The binder covers a mixed surface on a bacterial pyridoxamine 5'-phosphate oxidase family protein, where helices, strands and a long loop present both greasy and charged side chains. It is a three-helix minibinder of 67 residues, so any higher residue number below belongs to the target.

Target sequence: MTPKFTPMSLIWMPCCLRRISGLQPGCRPDPITGLSVPTSLLPNNRRTISMARDYLNQPPNALRRDDRGVEDEAWMVNFLQNAAVGTLALSHDGQPFVNTNLFVYDADAHCIYTHTARVGRTRSVVEANPKACFSVMEMGRMLPAPEALEFSVEYAGVTCFGEVSIVEDGQAATDALQRLLDKYAPHLHPGDDYRPPVPQELVRTSVFRLDITSWSGKKKEVAADFPGAFWYSEQPVLASAAAQPTED

Starting binder: MSEREKDREELKQYFLEGFREIGGSDRKIEAAQLIFKLFNFGMELDDEEKRDRQRAFQEALEEYRRS

A model of the two together, with the target as the first chain:
Amino acid sequence: MTPKFTPMSLIWMPCCLRRISGLQPGCRPDPITGLSVPTSLLPNNRRTISMARDYLNQPPNALRRDDRGVEDEAWMVNFLQNAAVGTLALSHDGQPFVNTNLFVYDADAHCIYTHTARVGRTRSVVEANPKACFSVMEMGRMLPAPEALEFSVEYAGVTCFGEVSIVEDGQAATDALQRLLDKYAPHLHPGDDYRPPVPQELVRTSVFRLDITSWSGKKKEVAADFPGAFWYSEQPVLASAAAQPTED
Amino acid sequence: MSEREKDREELKQYFLEGFREIGGSDRKIEAAQLIFKLFNFGMELDDEEKRDRQRAFQEALEEYRRS
């Protein structure tokens, strides 16, 4: 049973408390609007002589804020390997559909595996339109400021674009499911603690593979001593008059 | 037999094969239940499907213990 308002901090506290990889002490705070940011940090696209960029003619992984981009692919690999939950974004006839789920990133194949029931909208949409996006994000601290427009947040995330397919080969599907189990239950040994996945899983399970053709990472991080920074899960005055989350 | 009943029997046999391959100490049953829950998370089962899977698991465990 999943309540509508189950705070992520109550179910996913270990994941939310996991440090956001790539946060660096010494990063200067900057406002969300970028008004205090030097001109060299503003988007500088030679194709946009005016203030308007033509975003629809850029690749899907192009970032508006280049200064927030992460070019280190090792960082993106490590982020995806450690992140707990991601969202597969699909579309059919212009109607977007998302599925938020557990996943595993295969760095050697540069792909993402996830799974669902054998029957459902995710599989039906994938069969009709393989174009997909996969988004993973983790929030850091809230960053208050004297002006509301300058309130910000630390974050880290990776967005992947590519094509999703259904893994039909029994061995390939069981290998993907095994990678998933190894990520989420690394303390359990297949064949010893539990039965490894078998091809019969495909009777009840769809295994999806997103082949990543492009991706982008982005993050915002500030110094550890940024004035007034606080974790969203640690703001009991705003969350409830009756209870205050604690870090036990 | 109905399609639903056939499906539940096939699922029971799947779990039973697992107990026979890995064994059924209390520790291994606990691990199997954790793995079962992890798979169920991604499947978005409705209440009837959850009950069918839980029943199949329990019936397989009972049959394994009798053998």

All structures and outcomes here are computer predictions, not measurements. Each design is made from, and compared with, the best so far, called the parent.

## Design 1: Asp7 and Gly42

Would p.Asp7Tyr with p.Gly42Ser hurt how the binder sticks?

Result: Yes, it is predicted to hurt badly, and no reliable bound structure emerges. In the parent, Asp7 forms a salt bridge with target Arg204, which tyrosine cannot do. Gly42 lies close to target Asn101, His115, Thr116 and Ala117, where a side chain may not fit. Either substitution could be responsible.

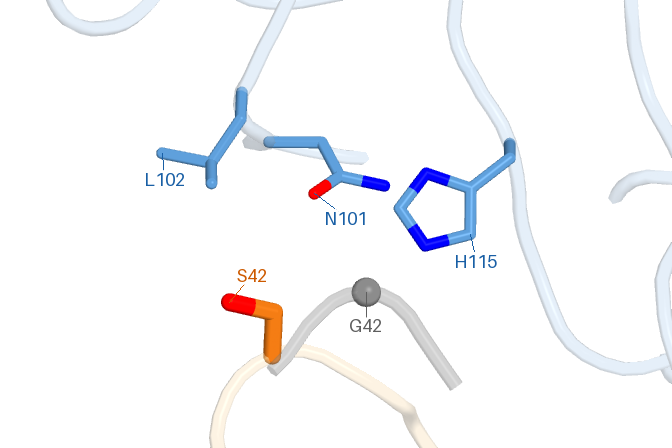
Here p.Gly42Ser is laid onto the parent's pose near Asn101, Leu102 and His115, with the old residue gray, the new one orange and the target blue. Dashes in these pictures mark polar contacts in a single prediction; the text counts only contacts that most of the models share.

## Design 2: Arg53

Were the binder to carry p.Arg53Gln, how would it fare?

Result: Likely better than the parent. Arg53, on helix 3, puts a positive charge near target Arg204. Neutral glutamine makes no lasting contact but may relieve that repulsion, and binder Phe39 now also packs against Leu180. This becomes the parent.

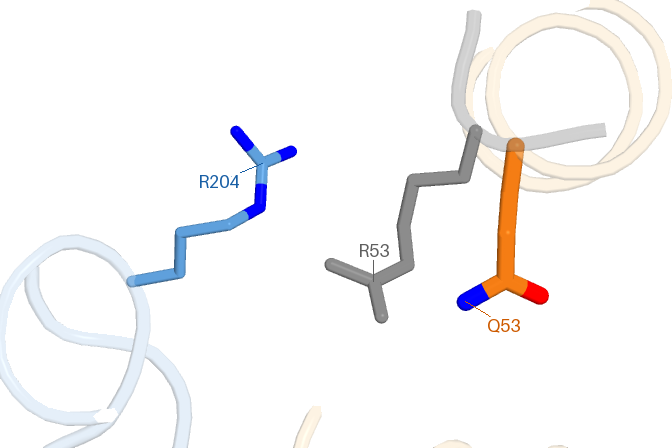
The p.Arg53Gln substitution and target Arg204.

## Design 3: Tyr14

Say we engineer in p.Tyr14Trp. Gain, loss or no real change in binding?

Result: A predicted loss. On helix 1, Tyr14 hydrogen-bonds to target Glu201. Tryptophan rests against Gln200 and Glu201 without that bond, and the binder shifts, pulling Leu11 and Met43 off Arg204. Tyrosine's size and hydroxyl seem the better match.

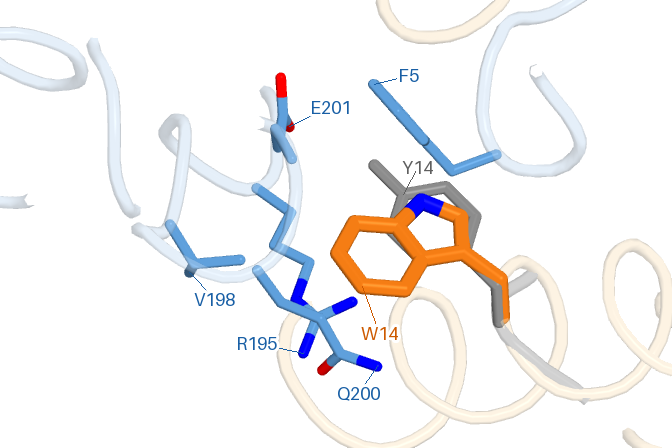
The p.Tyr14Trp site near target Arg195, Val198, Gln200 and Glu201, with the parent laid onto the new pose.

## Design 4: Gly18 and Ile35

How does p.Gly18Ala with p.Ile35Ala look for binding?

Result: Very poor; predicted binding collapses, with no dependable pose. Ile35, on helix 2, nestles among target Leu181, Leu188 and Tyr194, and alanine would probably leave a hollow there. Gly18 only grazes Arg195, but an added methyl could crowd it, so the blame cannot be assigned.

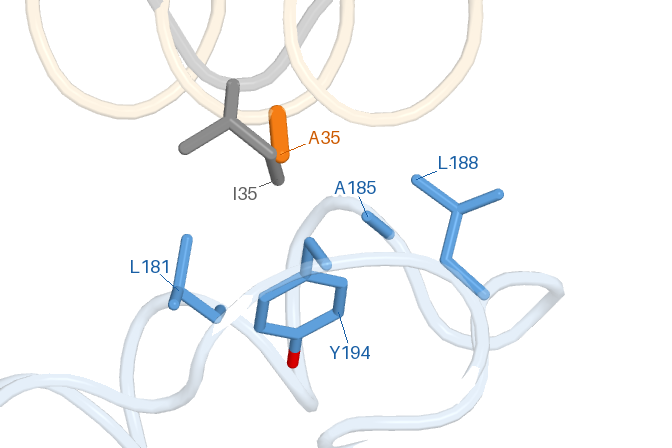
The p.Ile35Ala substitution laid onto the parent's pose, among target Leu181, Ala185, Leu188 and Tyr194.

## Design 5: Glu17

If we swap in p.Glu17Lys, does the binder hold on any differently?

Result: Yes, its predicted hold weakens. Glu17, on helix 1, forms a salt bridge with target Arg195. Lysine still lies against that arginine but turns an attraction into a meeting of like charges, the probable cause.

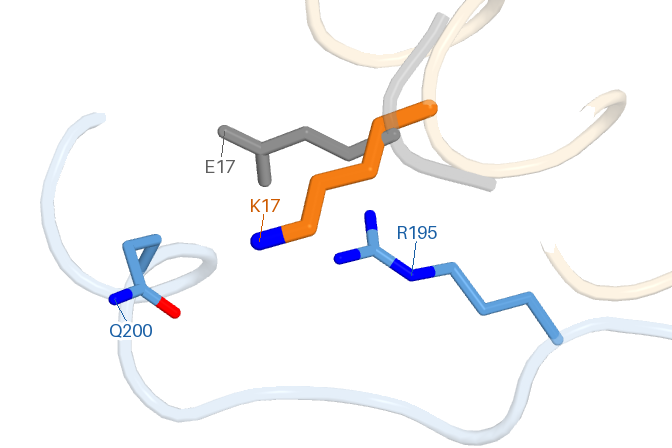
The p.Glu17Lys substitution beside target Arg195 and Gln200.

## Design 6: Ala31

How does p.Ala31Pro compare with the parent in affinity?

Result: It is predicted to fall far short, with no trustworthy placement on the target. Ala31 sits against target Leu188 and Asp193. Proline lacks the backbone NH that a helix needs for hydrogen bonding, so it may distort helix 2 right at the interface.

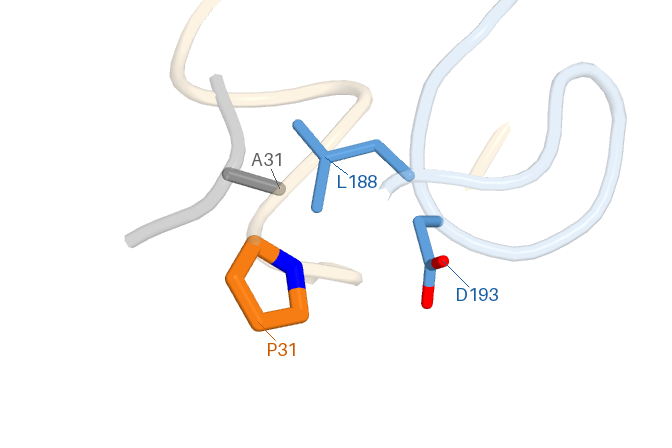
The p.Ala31Pro substitution laid onto the parent's pose, by target Leu188 and Asp193.

## Design 7: Leu38

Would p.Leu38Gly hurt the binder's grip?

Result: Yes, it is predicted to hurt. Leu38 packs against target Leu102 and Tyr184, whereas glycine merely brushes Leu102. The binder shifts, and its Phe39 loses both a backbone hydrogen bond to His115 and contact with Leu177. Leucine's bulk probably helps seat helix 2.

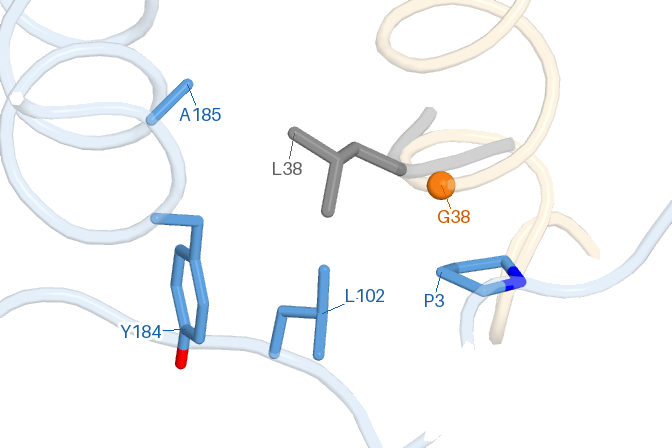
The p.Leu38Gly substitution near target Leu102, Tyr184 and Ala185.

## Design 8: Phe41

How would a binder carrying p.Phe41Tyr fare?

Result: Likely on par with the parent, which stays. Both rings lie against target Asn101 and Leu102, and the added hydroxyl finds no evident partner.

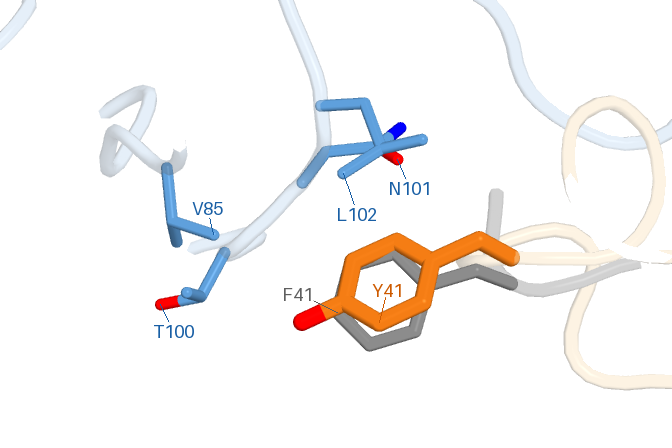
The p.Phe41Tyr substitution near target Val85, Thr100, Asn101 and Leu102.

## Design 9: Ala32

Say we introduce p.Ala32Ser. Gain, loss or no real change?

Result: A predicted gain. Ala32, on helix 2, has no consistent target contact, while serine just reaches Asp193 and Tyr194. Elsewhere, binder Glu10 gains a salt bridge to Arg204 and Phe39 leaves Leu180. A small polar group may suit this edge, though such light contact is a thin explanation. This is the new parent.

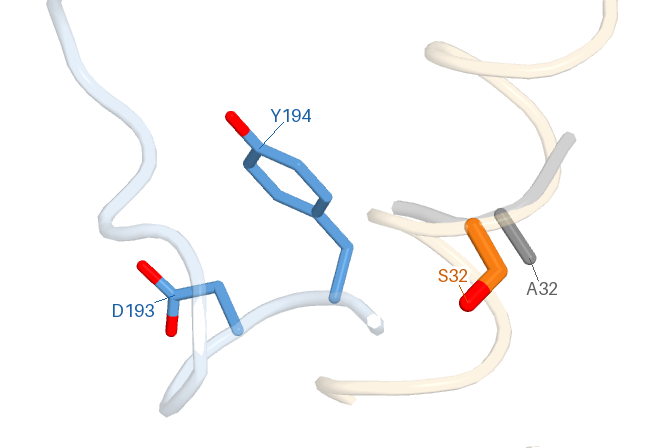
The p.Ala32Ser substitution beside target Asp193 and Tyr194.

## Design 10: Gly24 and Phe39

How does p.Gly24Ala with p.Phe39Met look?

Result: Promising: predicted binding improves. Loop position 24 stays clear of the target. Met39 keeps phenylalanine's backbone bond to His115 and its packing against Leu177 and Leu181, while binder Leu38 now reaches Leu181 too. Flexible methionine may fit more easily, or alanine may steady the loop; their effects are not separated. Both carry forward.

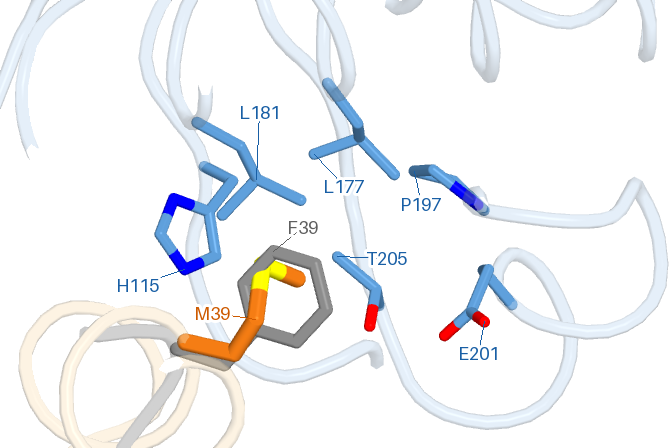
The p.Phe39Met substitution among target His115, Leu177, Leu181 and Glu201.

## Design 11: Tyr14 and Glu44

With p.Tyr14Lys and p.Glu44Asp swapped in, does the hold change?

Result: Yes, the modelled binder loses much of its hold. Lys14 keeps tyrosine's backbone bond to target Arg195 but gives up the Glu201 hydrogen bond and the packing against Val198. In the binder's loop, the shorter Asp44 loses glutamate's faint contact with Asn99. The changes at 14 look larger, but both substitutions may contribute.

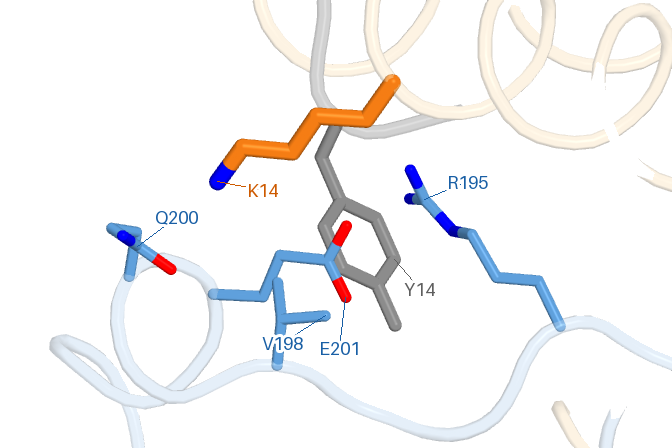
The p.Tyr14Lys substitution near target Arg195, Val198, Gln200 and Glu201.

## Design 12: Phe41 and Gln53

How does p.Phe41Val with p.Gln53Arg compare in affinity?

Result: It is predicted to outperform the parent. Val41 keeps the contact with target Leu102 but drops Asn101, and the restored Arg53 only skims Arg204. Binder Met39 gains Glu201, Met43 trades Arg204 for Thr205, and Glu44 hydrogen-bonds to Asn99. This design alone cannot say which substitution helps; both enter the parent.

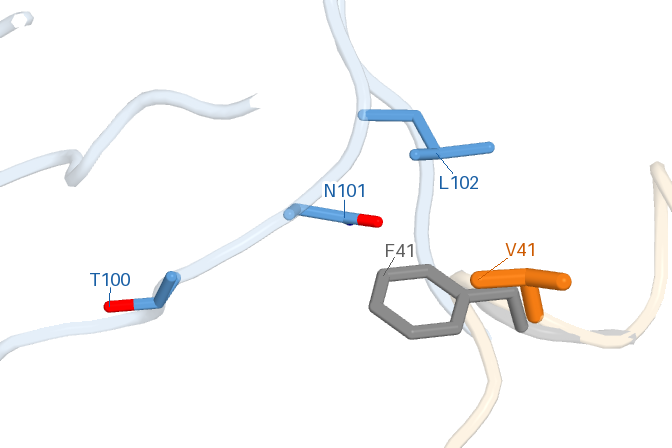
The p.Phe41Val substitution beside target Thr100, Asn101 and Leu102.

## Design 13: Val41

Would p.Val41Phe hurt how the binder sticks?

Result: Yes, it is predicted to hurt. The ring regains target Asn101, but Glu44 loses its bond to Asn99 and Glu21 its packing against Arg195. Because Arg53 stays, this isolates valine's benefit. The smaller side chain may let the neighbouring loop settle against the target. Val41 is kept.

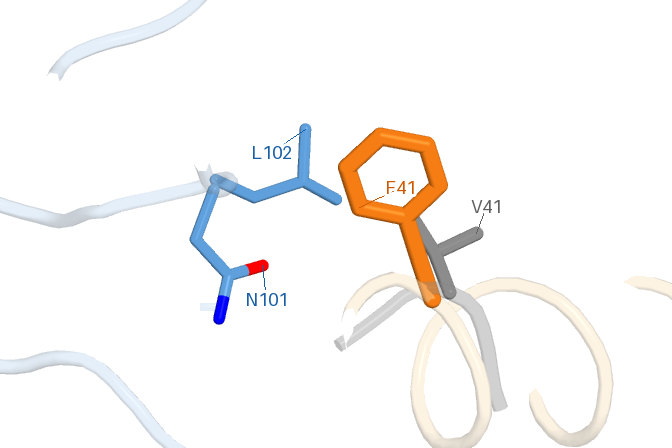
The p.Val41Phe substitution beside target Asn101 and Leu102.

## Design 14: Leu34

Were the binder to carry p.Leu34Thr, how would it fare?

Result: Likely level with the parent, which is retained. Either side chain packs against target Leu188, suggesting some tolerance at this helix 2 position. Binder Asp7 and Glu10 pick up salt bridges to Arg204 and Met43 leaves Thr205, with no net benefit.

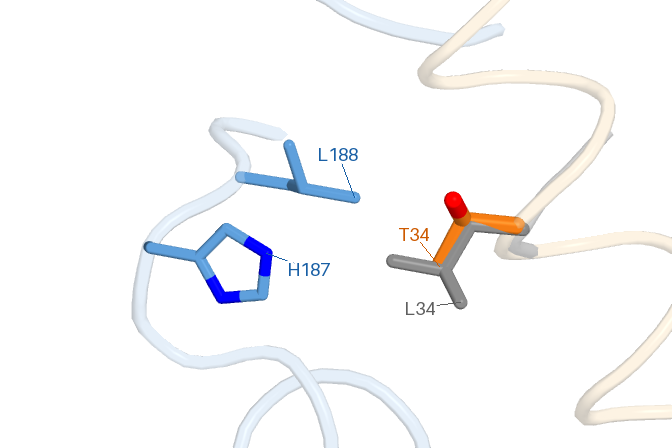
The p.Leu34Thr substitution near target His187 and Leu188.

## Design 15: Ile35 and Leu38

Say we engineer in p.Ile35Val and p.Leu38Phe. Gain, loss or no real change?

Result: A large predicted loss. Val35 keeps target Leu181 and Tyr194 but no longer reaches Leu188, while Phe38 keeps Tyr184 and loses Leu181. The bond from Glu44 to Asn99 also goes. Both substitutions are hydrophobic, so shape probably matters here, though their separate costs are unknown.

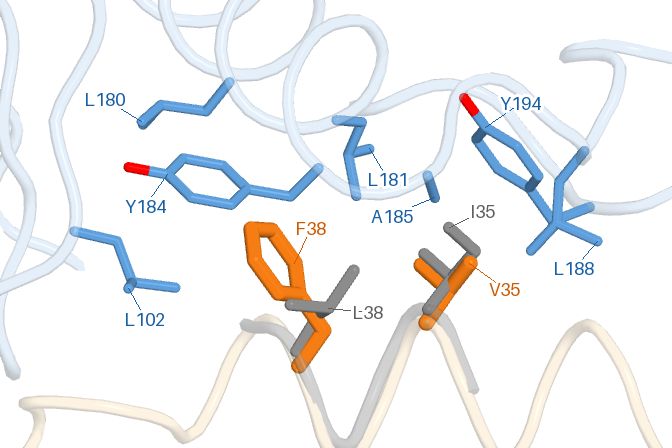
The p.Ile35Val and p.Leu38Phe substitutions among target Leu181, Tyr184, Leu188 and Tyr194.

## What the target wants

Design 12 is the best overall, predicted to bind far better than the start and with a confidently modelled interface. It carries p.Gly24Ala, p.Ala32Ser, p.Phe39Met and p.Phe41Val, with position 53 back to arginine.

Final binder: MSEREKDREELKQYFLEGFREIGASDRKIEASQLIFKLMNVGMELDDEEKRDRQRAFQEALEEYRRS

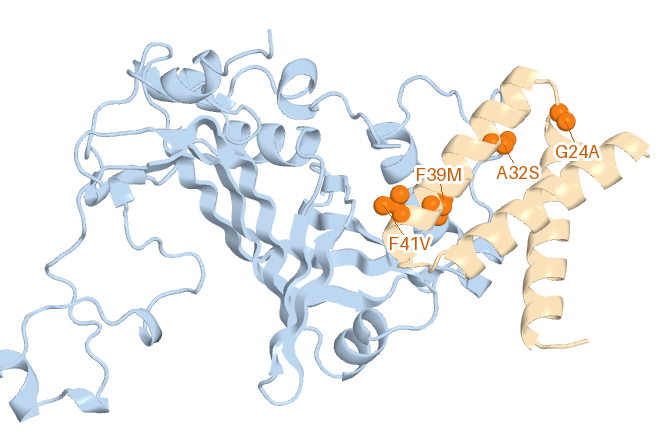
The final complex, with the target pale blue, the binder pale orange and side chains that differ from the start as orange spheres.

The predictions favor a closely fitted hydrophobic face on helix 2, with binder Ile35, Leu38 and Met39 covering target Leu177, Leu181, Tyr184, Leu188 and Tyr194. Around them, they favor alanine at 31, serine at 32 and compact valine over an aromatic ring at 41. Position 34 accepts leucine or threonine.

On helix 1, they favor Tyr14 for its hydrogen bond to target Glu201 and an acid at 17 facing Arg195, which binder Glu21 also pairs with. Loop residue Glu44 adds a hydrogen bond to target Asn99.

They argue against lysine at 17, tryptophan at 14, proline at 31 and glycine at 38. Caution also applies to shrinking Ile35, enlarging Leu38, putting lysine at 14 or replacing Gly18 or Gly42, although each of these was tested only alongside another substitution.